Researcher: A tryptophan on a short helix marks this site on a Leucobacter MmcQ/YjbR family DNA-binding protein, the target of a 94-residue minibinder.

The target is: MSTHTHGDESSAGQTAIDEDWLTEIVSQWPGAEAAVKPEWDTFVLTVGGKIFGLFGAGSGEYLITLKGDPLENVGLREAFAEIIPGYHVNKKHWNSVRLGISTLAPEHLAEMIEESYSLVFASLTKRLQAEIVDADTMARLTRGDED

The starting binder is: HIYTKEEKRRIFYEDLLIKISIFEINGSEVSIEETEAELQEFVDEAVAVLREGPGELPPVLVLTDEQLEKMAAEIKNPELKELYKKFKARLAAA

This is the structural model for those sequences.
């Protein structure tokens, strides 16, 4: 699936929620990656080999599917019409956001993505968590040459 | 969008495969027995929807037969392979 831009909620919107935006957002977090999963032809967000997000569409609608605390997930679905039980995943632990009708600020969506990352990161072994953090630290130190 | 019964069945095959695949990749927040119960609930609902004939469904990813076969072959856990075979057969029979 090629890149899809979904920033036309109104002419006032400047931030497109697409593959490039997702890649930029998750790059801030140790070990987070965003890429097409070839077997599914689906854009996924991963950390330590585990999936913390799914982005894609059937006909006419883009969804982003994210992990959350089960009680908070219920509360979000009750509060926001665009938030529904997660497709392709355990519906207690995952919600989907209907991006075609969403009025969520991009910053709010980024917070939901970060929460999903944190939950999945916490599920990794402590050894893998440390390896991811150490590798990220080393990368920042070598890159910190002012660019 | 209005899907035919056969298009719906295909979409439910995809959903079943992806659910099992994510469970295998991520591990479960719940036991495999609880996961089987969730899959049974999903398939019970899907069978009911298939028996209604054509109708609307939420948007889903559409994969080719070859992609579905690859996904099924990549399931490594024997218990998950058996769950896939069991529930696919129920979708096929509806």
């Amino acid at each position: 699936m090629s890149t899809h831009t979904h920033g036309d909620e109104s002419s006032a919107g400047q931030t497109a929620i697409d593959e490039d935006w997702l890649t930029e957002i998750v790059s801030q977090w140790p070990g987070a990656e965003a890429a097409v999963k070839p077997e599914w032809d689906t854009f996924v967000l991963t950390v330590g080999g585990k999936i913390f997000g799914l982005f894609g569409a059937g006909s006419g609608e883009y969804l982003i599917t994210l992990k959350g605390d089960p009680l908070e997930n219920v509360g979000l679905r009750e509060a926001f019409a665009e938030i529904i039980p997660g497709y392709h995943v355990n519906k207690k632990h995952w919600n989907s956001v209907r991006l075609g009708i969403s009025t969520l600020a991009p910053e709010h969506l980024a917070e939901m993505i970060e929460e999903s990352y944190s939950l999945v990161f916490a599920s990794l072994t402590k050894r893998l968590q440390a390896e991811i953090v150490d590798a990220d630290t080393m990368a920042r130190l070598t890159r910190g040459d002012e660019d | 969008h209005i899907y035919t019964k056969e298009e719906k069945r295909r979409i439910f095959y995809e959903d079943l495969l992806i659910k099992i695949s994510i469970f295998e990749i991520n591990g479960s927040e719940v036991s495999i027995e609880e996961t089987e119960a969730e899959l049974q609930e999903f398939v019970d609902e899907a069978v009911a929807v298939l028996r209604e004939g054509p109708g609307e469904l939420p948007p889903v990813l559409v994969l080719t037969d070859e992609q579905l076969e690859k996904m099924a072959a990549e399931i490594k856990n024997p218990e998950l392979k058996e769950l896939y075979k069991k529930f696919k057969a129920r979708l096929a029979a509806a």

How do they meet?

Modeller: Every structure and outcome here is a computed prediction, without experimental confirmation. The binder's first helix lays I18, S21, I22 and I25 against that tryptophan, the target's W40, and also reaches target I51, H88 and V89. Nearby, binder glutamates pair with target lysines.

Researcher: The first mutant has N26->D and E41->A. Binder N26 rests against target K50 and I51 and hydrogen-bonds to both, while binder E41 forms a salt bridge with target K91. Which way is affinity predicted to move?

Modeller: Downward; it likely drops a long way, so neither mutation is kept. No reliable bound arrangement emerges. Aspartate lacks the amide hydrogens that asparagine can offer the target's I51 backbone, though losing the salt bridge may also matter.

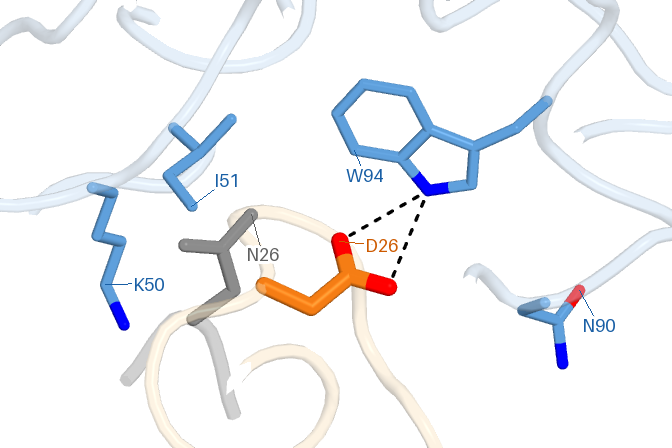
Binder N26->D near target K50, I51, N90 and W94, with the old side chain gray, the new one orange and target residues blue. Throughout, dashed lines are the polar contacts of just the one model drawn; the description keeps to bonds found in a majority of the models.

Researcher: Binder Y3 grazes target S59, and binder E29, in a loop, forms a salt bridge with target K67. Do Y3->L and E29->Y improve or worsen predicted binding?

Modeller: Neither; they look neutral and are left out. Binder L3 has no lasting contact, while Y29 lies against target K67 and H93 and hydrogen-bonds to target W94. Those contacts may compensate for the missing charge pair.

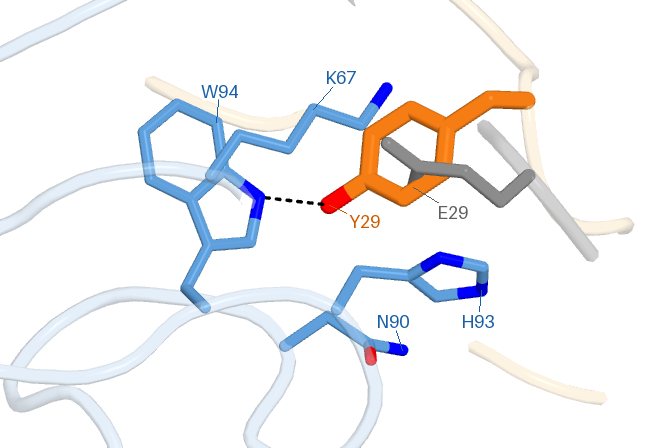
Binder E29->Y beside target K67, N90, H93 and W94.

Researcher: Should N26->Q and P58->E go into affinity maturation? Binder N26 holds target K50 and I51, whereas its loop residue P58 has no regular partner.

Modeller: They are optional; predicted binding seems unaffected, and the starting design stays. Binder Q26 preserves the hydrogen bond to the target's I51 backbone, and E58 meets target S59 and G60. Glutamine probably serves because it carries the same amide.

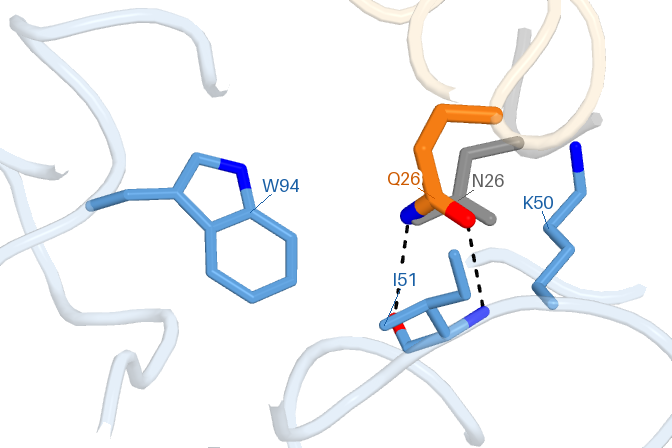
Binder N26->Q beside target K50, I51 and W94.

Researcher: Binder I22 nestles among target W40, H88 and V89, and binder E74, on the third helix, sits near the similarly charged target E39. With I22->L and E74->R, would the complex be more or less stable?

Modeller: Less stable, by prediction, so both are dropped. Binder R74 gains a salt bridge to target E39, while L22 keeps target W40 and V89 but trades H88 for I51. Leucine branches farther from the backbone, and a poorer fit may outweigh the better charge match.

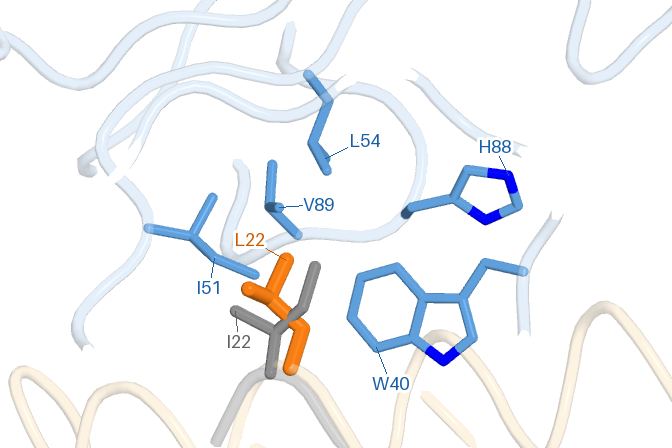
Binder I22->L among target W40, I51, H88 and V89.

Researcher: Now pair I22->L with N26->Q, changing the residues that face target W40, H88 and V89, and target K50 and I51. Is that a stronger or weaker predicted binder than the best design so far?

Modeller: A weaker one in the model, and it is set aside. Binder Q26 retains the asparagine's contacts, but L22 touches only target W40 and V89. Since glutamine is tolerated in an earlier mutant, leucine is the likelier cause.

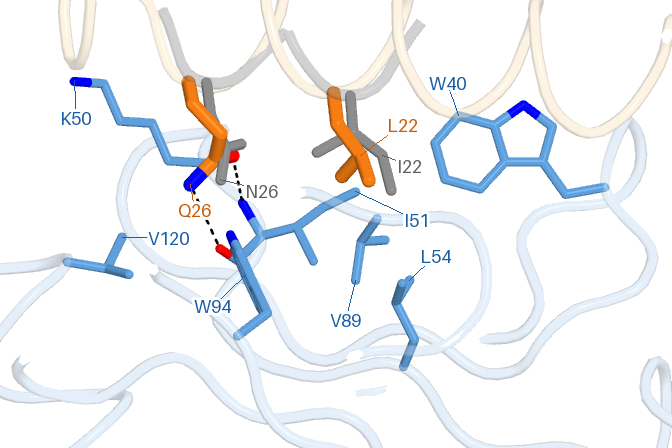
Binder I22->L and N26->Q with target W40, K50, I51 and V89.

Researcher: Binder S21 leans on target W40, and binder N26 on target K50 and I51. Predict how S21->T and N26->Y shift affinity.

Modeller: Sharply downward, most likely, so neither stays. The binder has no convincing placement, leaving no new contacts to interpret. Tyrosine may be too bulky for the amide's place, though threonine's extra methyl could also crowd the target's tryptophan.

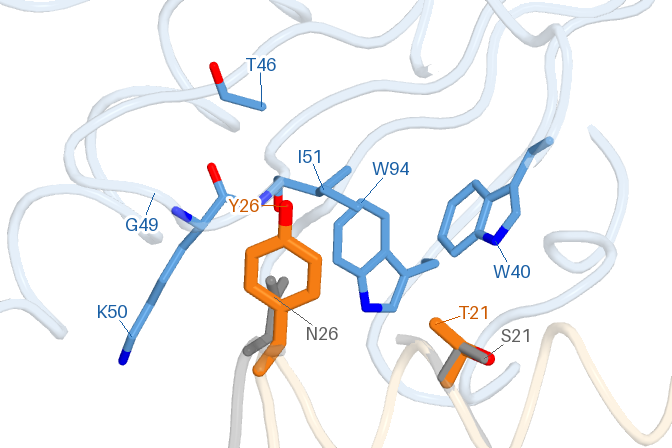
Binder N26->Y and S21->T, laid onto the earlier pose, near target W40, K50 and I51.

Researcher: What about N26->W, at that same contact with target K50 and I51, plus P58->D, where the proline has no steady partner? Does modelled binding improve or worsen?

Modeller: It is predicted to worsen greatly, and the pair is discarded. Again the docking is uncertain. A large, rigid indole probably cannot reproduce the amide's backbone hydrogen bond, although the loop mutation's share is unknown.

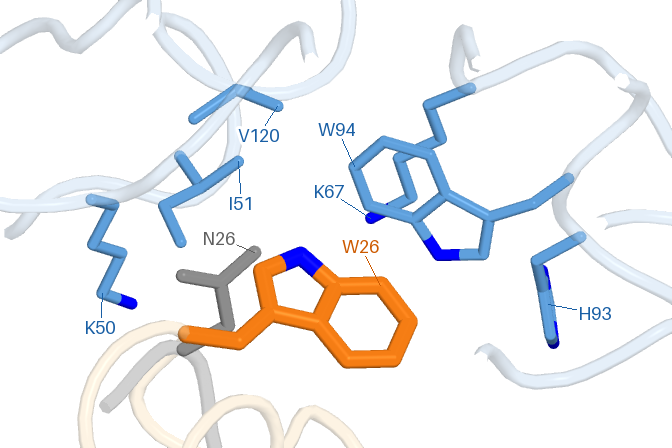
Binder N26->W near target K50, I51, H93 and W94.

Researcher: Binder I25 sits against target W40 and I51, while binder Q67, on the third helix, skims target E39 and D41. Should I25->D and Q67->R be taken forward?

Modeller: No; they seem to undermine predicted binding severely. Binder R67 hydrogen-bonds to the target's P38 backbone, but D25 hardly reaches the target, and binder N26 loses its backbone hydrogen bond with target K50. Putting a carboxylate against a hydrophobic patch is probably costly, since it sheds water and gets little back.

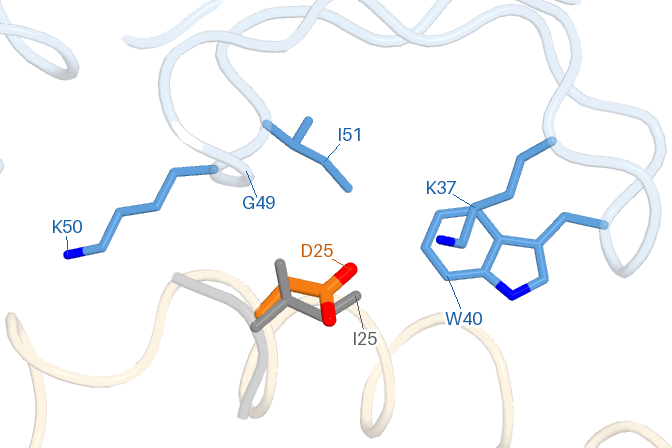
Binder I25->D near target W40, K50 and I51.

Researcher: Binder Y3 only brushes target S59, as its loop residue V60 does target A57 and G58. Would Y3->H and V60->I make the complex more or less stable?

Modeller: About equally stable in the prediction, so they are not adopted. Binder H3 makes no lasting contact and I60 just grazes target G58, although binder L61 gains a backbone hydrogen bond to that glycine. Both mutated positions seem peripheral.

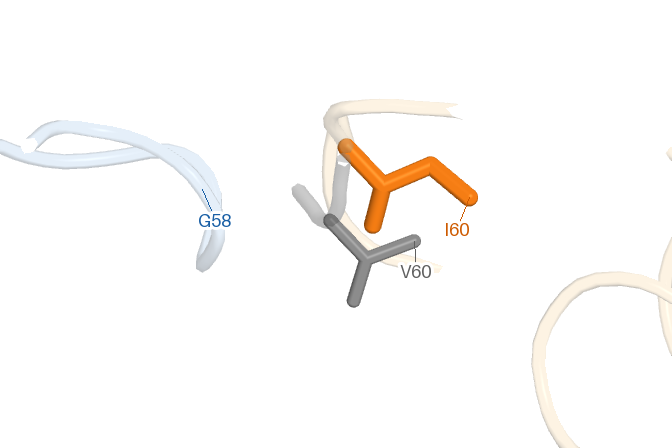
Binder V60->I near target G58, with the old binder laid onto the new pose.

Researcher: Binder F23, on the first helix, and E52, on the second, have no steady target contacts. Do F23->L and E52->A give a stronger or weaker predicted binder?

Modeller: A stronger one in the model, and it becomes the best design so far. Neither new residue engages the target. Elsewhere, binder M71 reaches target E39, and binder K19 approaches the like-charged target K91. These contacts don't explain the gain, and neither mutation can be credited alone.

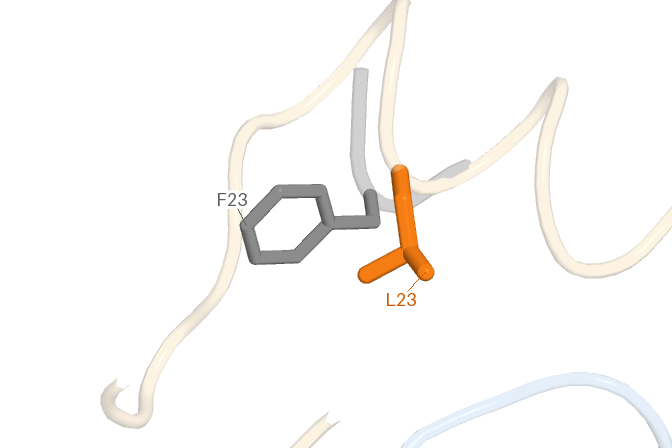
Binder F23->L, with no target residue close enough to draw.

Researcher: In that design, binder I22 touches target W40 and V89, while binder E29 pairs with target K67, rests on H93 and hydrogen-bonds to W94. Which way do I22->L and E29->Q move predicted affinity?

Modeller: Downward; affinity likely drops, so neither is retained. The binder shifts, with L22 leaving target W40 to lie on I51, V89 and W94, and binder Q29 disengaging. Altered hydrophobic fit and the lost charge could both contribute.

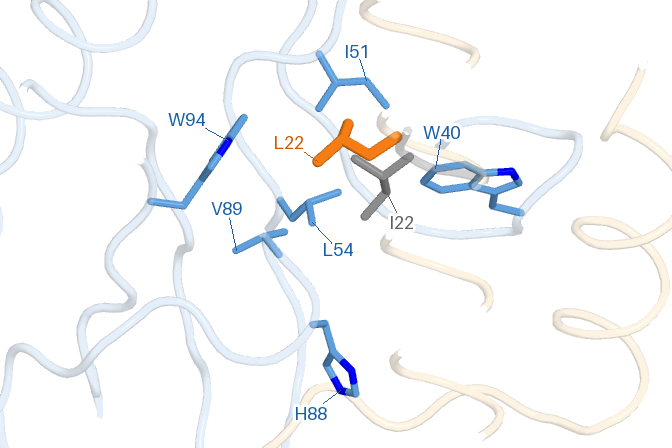
Binder I22->L among target W40, I51, V89 and W94.

Researcher: Binder I22 contacts target W40 and V89, and binder M71, on the third helix, contacts target E39 and W40. Are I22->S and M71->L expected to improve or worsen binding?

Modeller: They are expected to worsen it greatly and are rejected. No dependable complex appears. Small, polar serine probably leaves the hydrophobic patch uncovered, though replacing methionine may add to the loss.

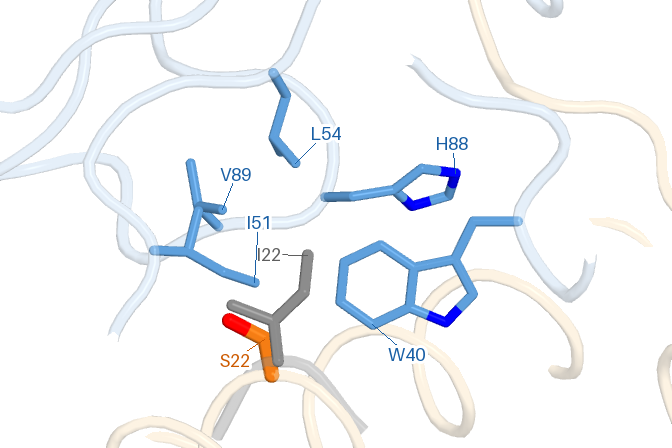
Binder I22->S near target W40, I51, H88 and V89.

Researcher: Do I25->N and E29->H belong in affinity maturation? The isoleucine covers target W40 and I51, and the glutamate engages target K67, H93 and W94.

Modeller: No; predicted binding suffers badly. The binder moves, with N25 hydrogen-bonding to the target's G49 backbone and keeping I51 but losing W40. Binder H29 merely brushes target S123. The new hydrogen bond apparently cannot repay the lost tryptophan contact and salt bridge.

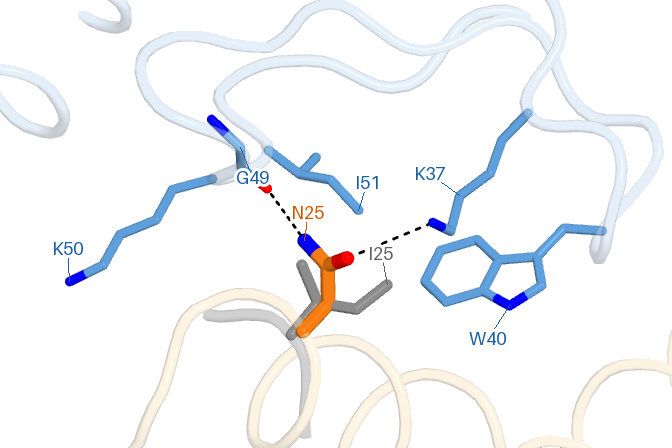
Binder I25->N near target W40, G49 and I51.

Researcher: Take I22->S, facing target W40 and V89, with N26->V, facing target K50 and I51. Is the complex more or less stable?

Modeller: Far less stable, as computed, so the best design so far stands. The binder finds no trustworthy position. Plausibly both swaps hurt, as serine removes hydrophobic bulk and valine's side chain cannot hydrogen-bond.

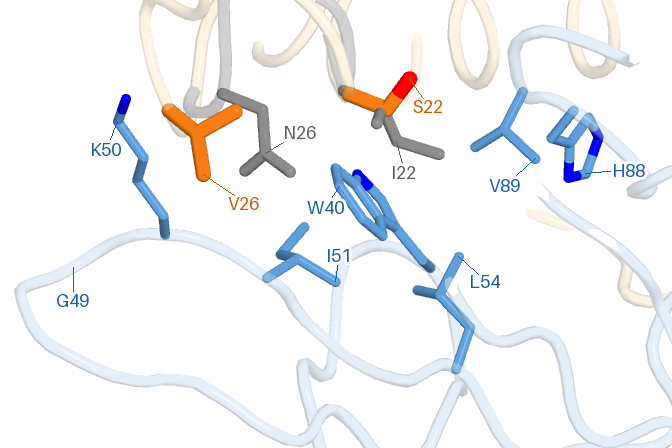
Binder I22->S and N26->V, laid onto the earlier pose, near target W40, K50, I51 and V89.

Researcher: N26->A trims the residue bonded to target K50 and I51, and K70->R replaces a third-helix lysine that skims target E39. Is this a stronger or weaker predicted binder?

Modeller: A much weaker one in the model, and it is not kept. Binder A26 scarcely meets target K50, I51 and W94, and binder R70 has no regular partner. Alanine is unlikely to crowd anything, which suggests that the amide itself matters.

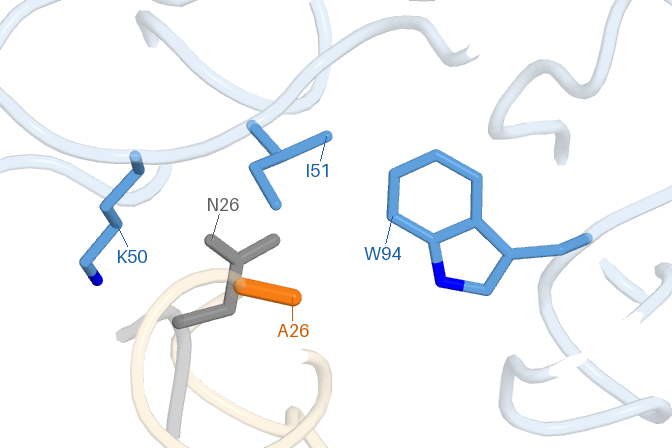
Binder N26->A near target K50, I51 and W94.

Researcher: Binder D15, on the first helix, hydrogen-bonds to target H88. Binder L61, in a loop, lies on target D41 and bonds backbone to backbone with target G58. Predict the direction of affinity with D15->Q and L61->Q.

Modeller: Upward; affinity likely rises, making this the best design so far. Binder Q15 rests on target H88, which now hydrogen-bonds to binder K19, and binder Q61 bonds to the target's E39 backbone. Binder V30 and P58 reach target N90 and G60 respectively, although binder M71 leaves target W40. Neutral amides may suit these polar edges, but their contributions cannot be separated.

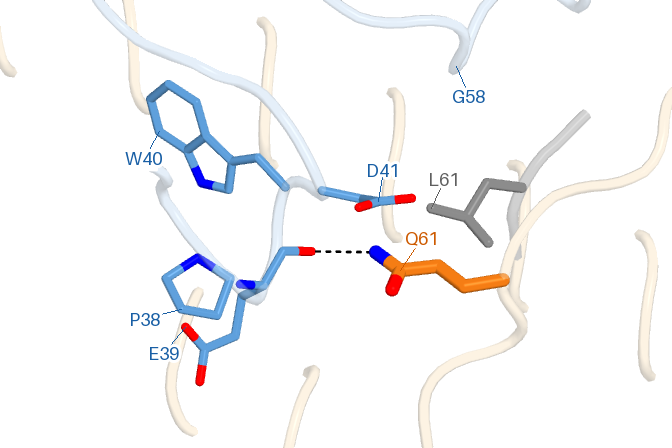
Binder L61->Q near target E39, W40, D41 and G58.

Researcher: Here binder E29 engages target K67, H93 and W94, and binder E38, on the second helix, hydrogen-bonds to target N90 and the K91 backbone. Do E29->P and E38->R improve or worsen predicted binding?

Modeller: They are predicted to worsen it markedly, so both are left behind. Binder P29 loses touch with the target, R38 only grazes target N90, and the salt bridge from binder E34 to target K92 disappears. This lysine-rich surface probably disfavors arginine, and proline may also distort the loop.

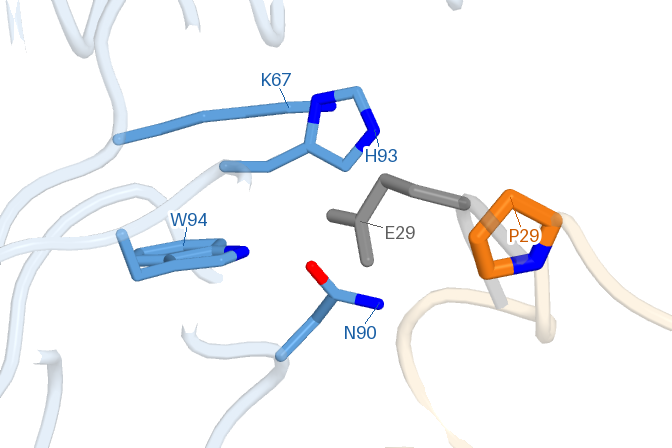
Binder E29->P near target K67, N90, H93 and W94.

Researcher: Which design is best overall?

Modeller: The one carrying F23->L, E52->A, D15->Q and L61->Q, which is predicted to bind far better than the start.

Its sequence is: HIYTKEEKRRIFYEQLLIKISILEINGSEVSIEETEAELQEFVDEAVAVLRAGPGELPPVQVLTDEQLEKMAAEIKNPELKELYKKFKARLAAA

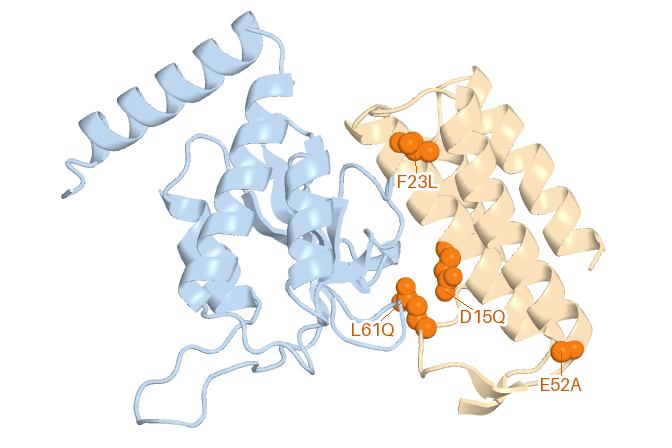
The whole final complex, with the target pale blue, the binder pale orange and side chains that differ from the start as orange spheres.

Researcher: So what does this target want from a binder?

Modeller: The predictions favor a helix that covers target W40 with binder I18, S21, I22 and I25, with I22 also reaching target V89 and I25 reaching target I51. Binder position 26 favors an amide, asparagine or glutamine, bonded to the target's I51 backbone.

Around that core, they favor binder E29, E34 and E38 facing target K67, K92 and N90 respectively, though tyrosine seems acceptable at 29. Glutamines at binder 15 and 61 are favored as a pair, near target H88 and E39, as are binder L23 and A52 away from the interface.

Because the mutations come in pairs, single-position lessons remain inferences. Still, the predictions argue against leucine or serine at binder 22, polar residues at 25, losing the amide at 26, and proline at 29 together with arginine at 38.